User: What surface does the binder cover on this target, a thioesterase domain-containing protein from Saitoella complicata?
Target sequence: MSDSSPKSSDADKIAYLTSILTSPLMSSGHQKHLLRTLKAVSVDDDWNIVLEMEVDDELCNPMGNLHGGAMALIVDVCTSFSGMGRGIGIAVSRNLSVSYLRPAPSGCKIQIETEVVSISKRMTLYRCTIRDAETKKIIAIGEHDKAILGGSHKL
Starting minibinder: PPKYTKYELMPMLHKLLYYILKNGLYDEDELYNADADDEDDTTPIAKILRGIRILGGDDVSDEQLERIAEIVEELMEKYAARQ

Here is the predicted structure of the unmutated complex.
């Protein structure tokens, strides 16, 4: 009997996220280019995700630190992956907030940790923490509130 | 055995949804009024959203995987000439 067992659920989830990261779902070529080093590191049963990426000069302000706008894009994109894993198809942002706590200089590696805070019938709420991958110090924290379109999510 | 796993079908559904939305292949009512909860809603967006919700849930059955695969193949054929 051949082994037809499915891949482990974590490896399957990482393969799914990798497929998303390399596909048109990253929307425009500029967004895909700006986040080109983004990769999935881990996913738990609740679709809380750890991703990593490198801070390139292209993402930095003139002082050589990751732009606040780039951090907001990272929060937006990465928390949305958690929603996709949880079965959210179409959702639109209602609120995206980021608190910037430490600089992230060009050349550093950052970890992006998403948390699904709640999924209700018509709304989703996520938190996100961006850390220096080596020191684990928090660079930024964010929240992302999205409205679900096209039918209620059943709990 | 099903032709595809849920982790293969999920990105196919999201790619179809993205393609439909990006290319405006829906009327206004379809986008806003699609209802994944209504099994009688046979619009492409509603079918996709229902599939995504099922695949995002627990304990997806082989029958559900087979039915969602049929939807994916139907819609891919419908939109295949639009790249």
């Amino acid at each position: 009997m051949s082994d037809s067992s499915p891949k482990s659920s974590d490896a399957d989830k990482i393969a799914y996220l990798t497929s998303i990261l390399t596909s048109p779902l990253m929307s425009s070529g500029h967004q895909k280019h700006l986040l080109r080093t983004l990769k999935a590191v881990s996913v738990d049963d609740d679709w809380n995700i750890v991703l990593e990426m490198e801070v390139d000069d292209e993402l930095c302000n003139p002082m050589g630190n990751l732009h606040g706008g780039a951090m907001a894009l990272i929060v937006d994109v990465c928390t949305s992956f958690s929603g996709m894993g949880r079965g959210i198809g179409i959702a639109v942002s209602r609120n995206l907030s980021v608190s910037y706590l430490r600089p992230a200089p060009s050349g550093c590696k950052i970890q992006i940790e998403t948390e699904v805070v709640s999924i209700s019938k018509r709304m989703t709420l996520y938190r996100c923490t961006i850390r220096d991958a080596e020191t684990k110090k928090i660079i930024a924290i964010g929240e992302h509130d999205k409205a679900i379109l096209g039918g209620s999510h059943k709990l | 055995p099903p032709k595809y796993t849920k982790y293969e079908l999920m990105p196919m559904l999201h790619k179809l949804l993205y393609y439909i939305l990006k290319n405006g292949l829906y009327d206004e009512d379809e986008l806003y009024n699609a209802d994944a909860d209504d099994e009688d809603d046979t619009t492409p967006i509603a079918k996709i959203l229902r599939g995504i919700r099922i695949l995002g849930g627990d304990d997806v059955s082989d029958e559900q995987l087979e039915r969602i695969a049929e939807i994916v193949e139907e819609l891919m054929e419908k939109y295949a000439a639009r790249q």

Model: It covers a helical face around target Y16, the stretch around target L25, and a glycine-rich region from target M84 to I90, with target G150 at one edge. The binder lays its first helix across this surface, while its third helix and a loop meet the glycine-rich side. Every structure and binding outcome discussed here is a computational prediction, not a measurement.

User: What does M10K do in the binder's first helix?

Model: The design ranks far lower than the start. Binder M10 rests against the ring of target Y16, but with lysine there is no reliable pose from which to read new contacts. A plausible inference is that this nonpolar site tolerates a charge poorly. The start remains the working design.

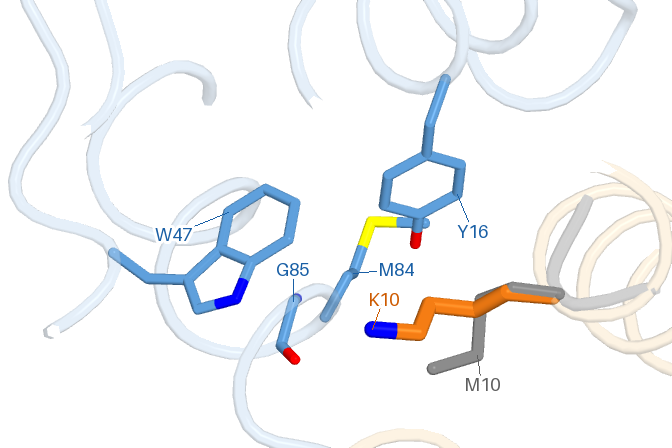
M10K, laid onto the earlier pose near target Y16, W47, M84 and G85, with the old side chain gray, the new one orange and target residues blue. These views use one predicted model apiece and draw its polar contacts as dashes; a bond that most other predictions lack is treated as absent in the text.

User: And P11A, next door?

Model: Predicted affinity is higher, so this becomes the working design. Alanine touches target Y16 just as proline does, and binder Y7 now reaches that ring too. Binder Y18 leaves target P24, moving its hydrogen bond to the backbone of target L25. Proline lacks the amide hydrogen that a helix uses, so alanine may let the helix settle more comfortably.

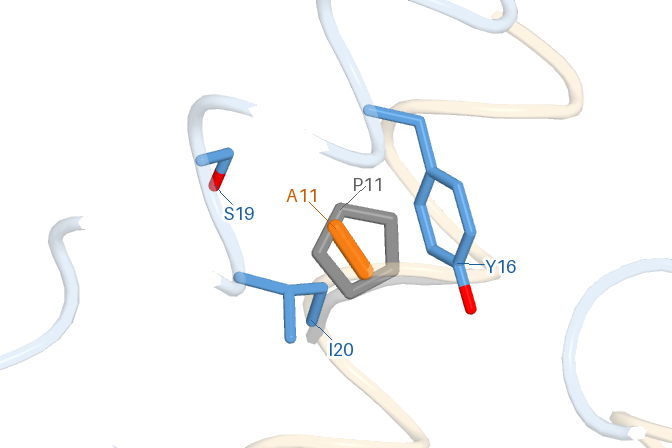
P11A with target Y16, S19 and I20.

User: How does D35M fare in the binder's loop?

Model: It is predicted to be harmful and is dropped. Aspartate only grazes target G150 and G151, whereas methionine leans on target L149. However, binder A36 loses its backbone hydrogen bond to target G150, and binder Y18 loses its bond to target L25. The new hydrophobic contact apparently fails to make up for them.

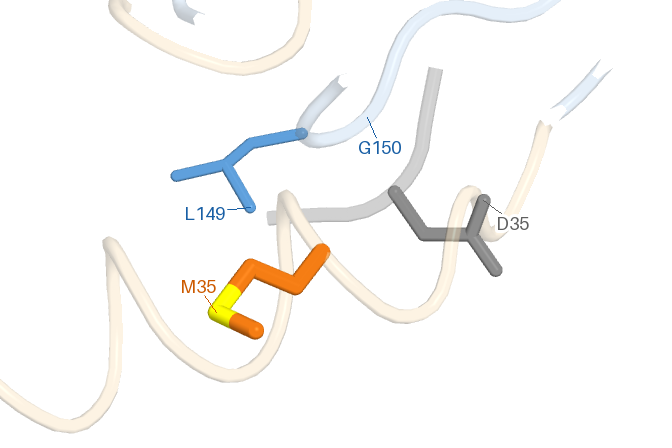
D35M near target L149 and G150, with the old binder laid onto the new pose.

User: What about A36V in the same loop?

Model: It ranks about level, and the working design keeps alanine. Either residue forms the hydrogen bond to target G150. That bond joins backbone to backbone, which may be why a somewhat larger side chain matters little.

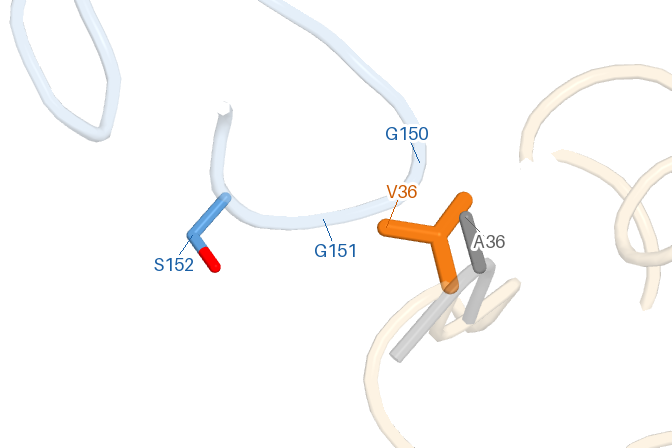
A36V beside target G150, G151 and S152.

User: Back in the first helix, what happens with L17Y?

Model: Predicted affinity is much lower, so leucine stays. Binder L17 nestles against target G89 and I90, and tyrosine retains only I90. Binder L21 also comes away from target I90, and binder Y18 loses its bond to target L25. The long ring with its polar tip probably fits poorly here and displaces its neighbours.

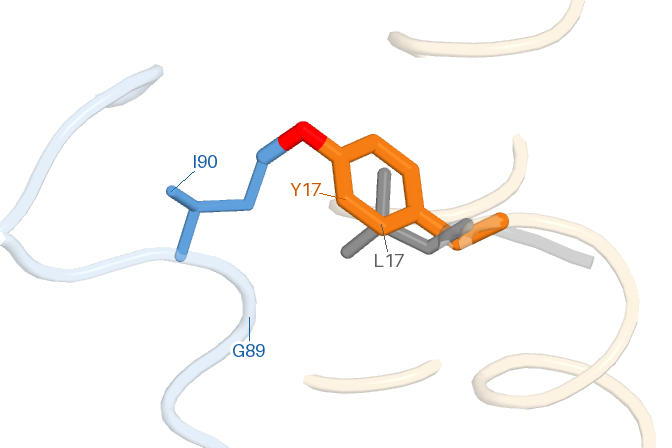
L17Y with target G89 and I90.

User: What comes of Y7R/D35L?

Model: The pair ranks far lower and is discarded. Binder Y7 lies against target D12, K13, Y16 and W47, while binder D35 skims target G150 and G151. The variant cannot be placed with confidence. Losing a well-seated aromatic ring could be costly, but position 35 also fares poorly with methionine, so neither substitution can take the blame alone.

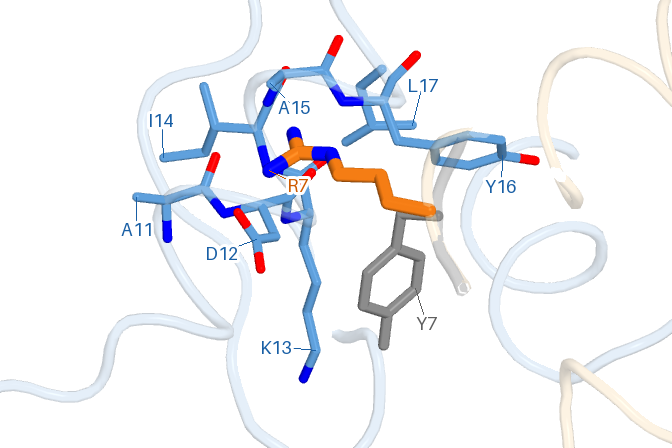
Y7R, laid onto the earlier pose, with target residues A11 through L17.

User: And M10Y/D37H?

Model: This combination is predicted to be very harmful and is not kept. Tyrosine at binder position 10 retains target Y16 and reaches target G85 and G87, hydrogen bonding to their backbones. In the loop, histidine preserves the bond that binder D37 makes to the backbone of target S152. Binder Y18, though, shifts from target L25 to M84. The larger ring may push the helix out of place, but its effect is not isolated. Extra hydrogen bonds do not guarantee a better design.

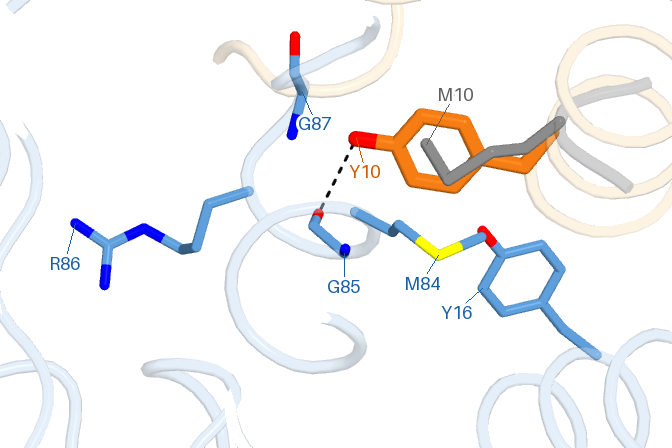
M10Y with target Y16, M84, G85, R86 and G87.

User: Does L31K in the binder's second helix matter?

Model: It is predicted to be harmless but brings no gain, so it is not adopted. Leucine only brushes target I90, and lysine has no lasting contact with the target. The position seems peripheral enough to accept a charge.

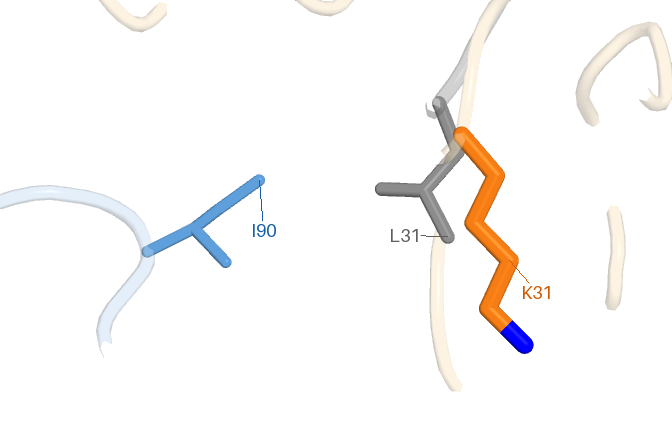
L31K near target I90.

User: How about H14L/R53Q?

Model: The design ranks well below the working design, a large drop, and is set aside. Binder H14 sits against target M84, whereas leucine contacts target Y16 instead. In the third helix, arginine and glutamine both make only glancing contacts around target G87 and S152. Binder Y18 also loses its bond to target L25. Histidine may suit its site better, although the two substitutions cannot be separated.

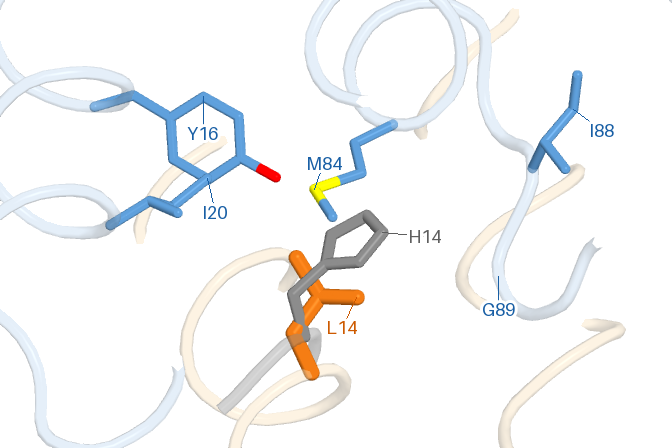
H14L with target Y16, I20, M84, I88 and G89.

User: What does M10L give?

Model: It ranks higher and joins P11A in the working design. Leucine lies against target Y16 as methionine does, so the contacts do not explain the gain. Perhaps a less flexible side chain gives up less freedom on binding. Taken with the lysine and tyrosine results, this suggests a preference for a medium-sized, nonpolar residue.

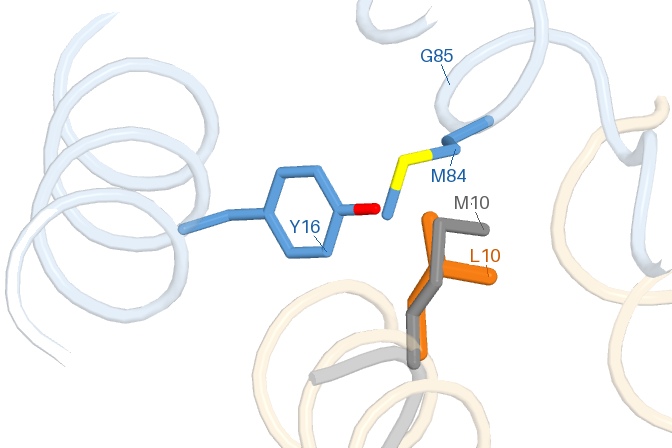
M10L with target Y16, M84 and G85.

User: And T43S, in the loop before the binder's third helix?

Model: Predicted affinity is essentially unchanged, and threonine stays. Neither residue touches the target consistently. Binder R53 comes close to the like charge of target K154 in this model, with no evident cost.

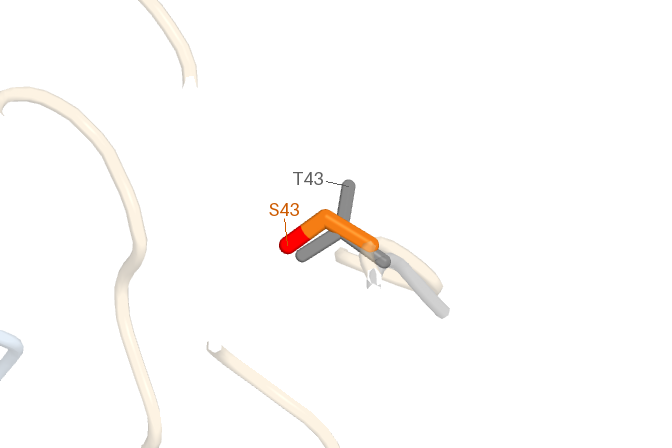
T43S, with no target residue close enough to draw.

User: What is the effect of G56S in the third helix?

Model: The substitution is predicted to be harmful, so glycine remains. Binder G56 lightly meets target G85, R86 and G87. Serine adds a hydrogen bond to the backbone of target G87, but binder I52 loses touch with target G89. Even a small side chain may hold the helix away from this loop.

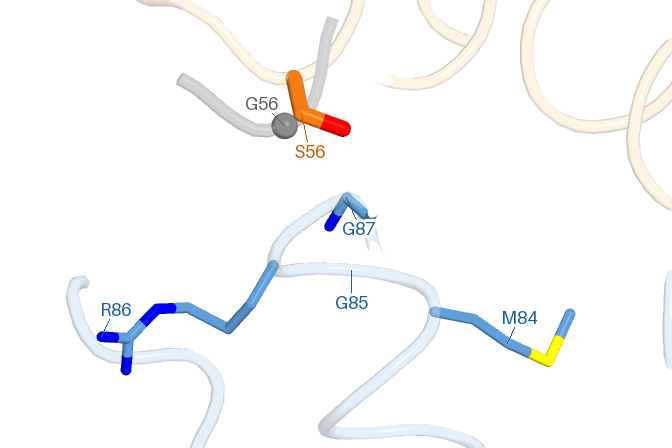
G56S with target M84, G85, R86 and G87.

User: How does H14Y/R53Y compare?

Model: Its predicted affinity is far lower, and neither substitution is carried forward. In the current working design, binder H14 touches target Y16 and M84. Tyrosine trades Y16 for target L25 and hydrogen bonds to the backbones of target M84 and I88. At binder position 53, tyrosine gives up arginine's bond to target S152 and its contact with target K154.

Binder K15, L17 and Y18 also lose their links to target S19, G89 and M26, respectively. The bigger ring at 14 may disturb the helix, but both designs that replace H14 also replace R53, so the cause stays open.

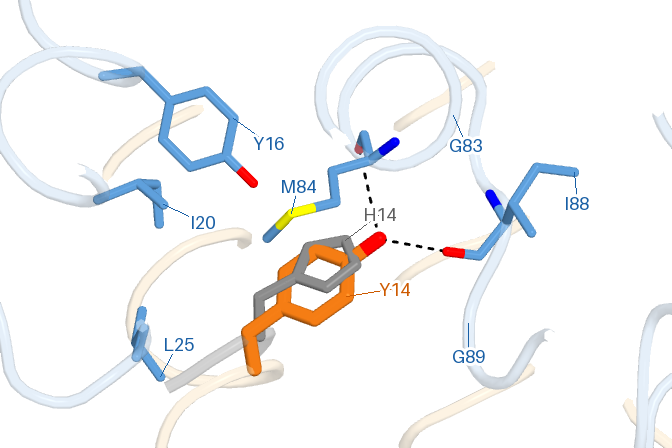
H14Y with target Y16, I20, L25, G83, M84, I88 and G89.

User: What about D37S in the binder's loop?

Model: The ranking hardly moves, and the working design stays as it is. Aspartate hydrogen bonds to the backbone of target S152, while serine makes no persistent contact. That bond seems dispensable, perhaps because water can replace it at the edge of the interface.

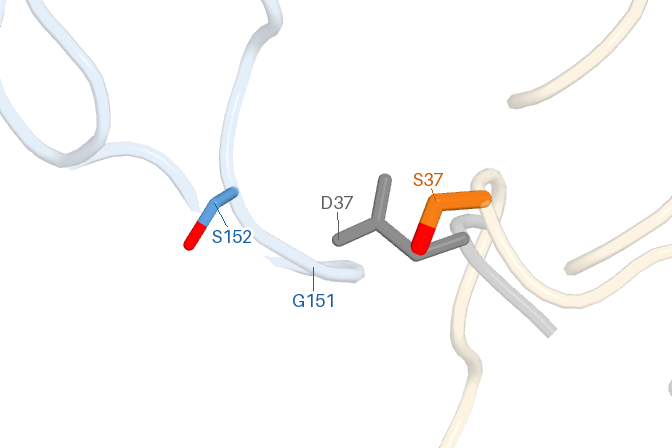
D37S near target G151 and S152.

User: And K15I/Y18F in the first helix?

Model: Together they rank higher and enter the working design. Binder K15 hydrogen bonds to target S19 and touches target S23; isoleucine gives up the bond and settles against target I20 and S23. Binder Y18 rests on target M26, and phenylalanine adds target M84. Binder H14 gains hydrogen bonds to target Y16 and the backbone of target I88, and binder K22 gains one to the backbone of target S27.

Both substitutions remove a polar group near hydrophobic target side chains, which plausibly improves the fit. Their separate shares are unknown.

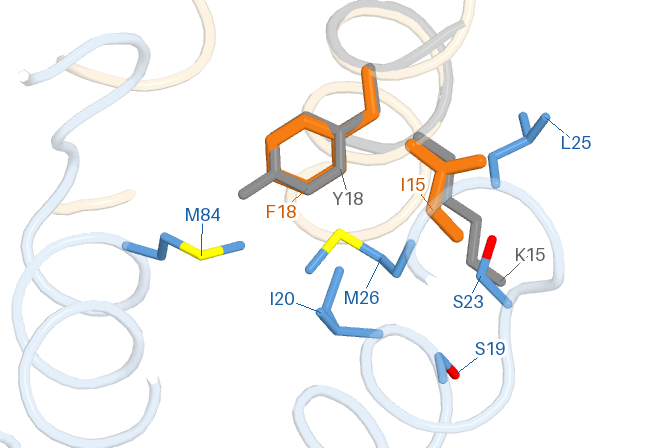
K15I/Y18F with target S19, I20, S23, L25, M26 and M84.

User: What happens with F18Y/A36I?

Model: The pair ranks lower and is not retained. Phenylalanine at binder position 18 contacts target M26 and M84, whereas tyrosine moves to target P24 and L25, hydrogen bonding to the P24 backbone. Isoleucine at binder position 36 loses the backbone bond to target G150 that alanine and valine both make. Binder Y19 and K22 also let go of target L25 and S27, respectively. Either the restored hydroxyl or the bulkier loop residue could be responsible.

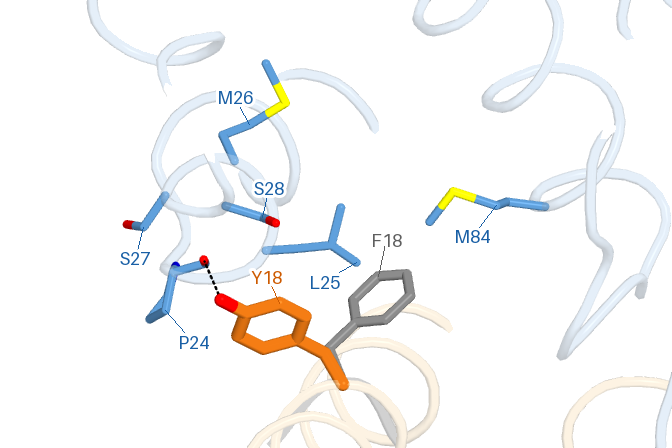
F18Y with target P24, L25, M26, S27, S28 and M84.

User: Which design is best overall?

Model: The one carrying M10L/P11A/K15I/Y18F. It ranks far higher than the start, and its interface is predicted with confidence.
Final sequence: PPKYTKYELLAMLHILLFYILKNGLYDEDELYNADADDEDDTTPIAKILRGIRILGGDDVSDEQLERIAEIVEELMEKYAARQ

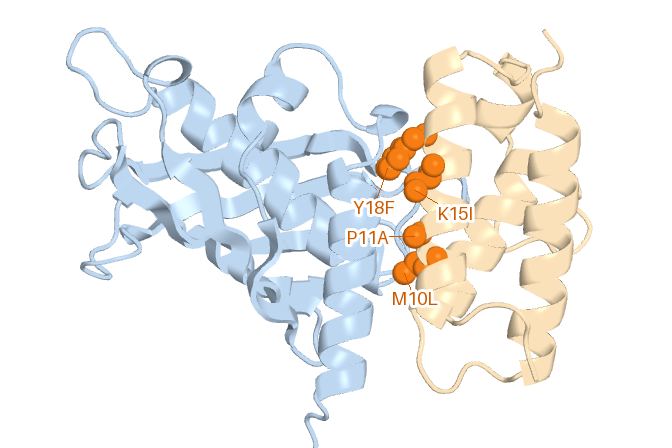
The final complex, with the target pale blue, the binder pale orange and the side chains that differ from the start as orange spheres.

User: So what does this target want from a binder?

Model: The predictions favor a first helix with a closely fitting, largely nonpolar face. Around target Y16, that means leucine at binder position 10 and a small helix-forming alanine at 11, with binder Y7 against target D12, K13 and W47. Binder I15 and F18, favored as a pair, cover target I20, M26 and M84. Binder H14 supplies a compact ring that can hydrogen bond, while binder Y19 and K22 meet target L25 and S27.

The target's G87 to I90 loop is modelled against aliphatic side chains at binder positions 17, 21, 49 and 52, with glycine preferred over serine at 56. Alanine or valine at binder position 36 preserves the backbone bond to target G150. Binder positions 31, 37 and 43 tolerate the substitutions tried singly.

The predictions argue against lysine at binder position 10, tyrosine at 17 and methionine at 35. Less certainly, since the evidence comes from pairs, they discourage tyrosine at 10 and replacing binder Y7, H14 or R53. Above all, they disfavor gaining a new contact at the cost of the fit of its neighbours.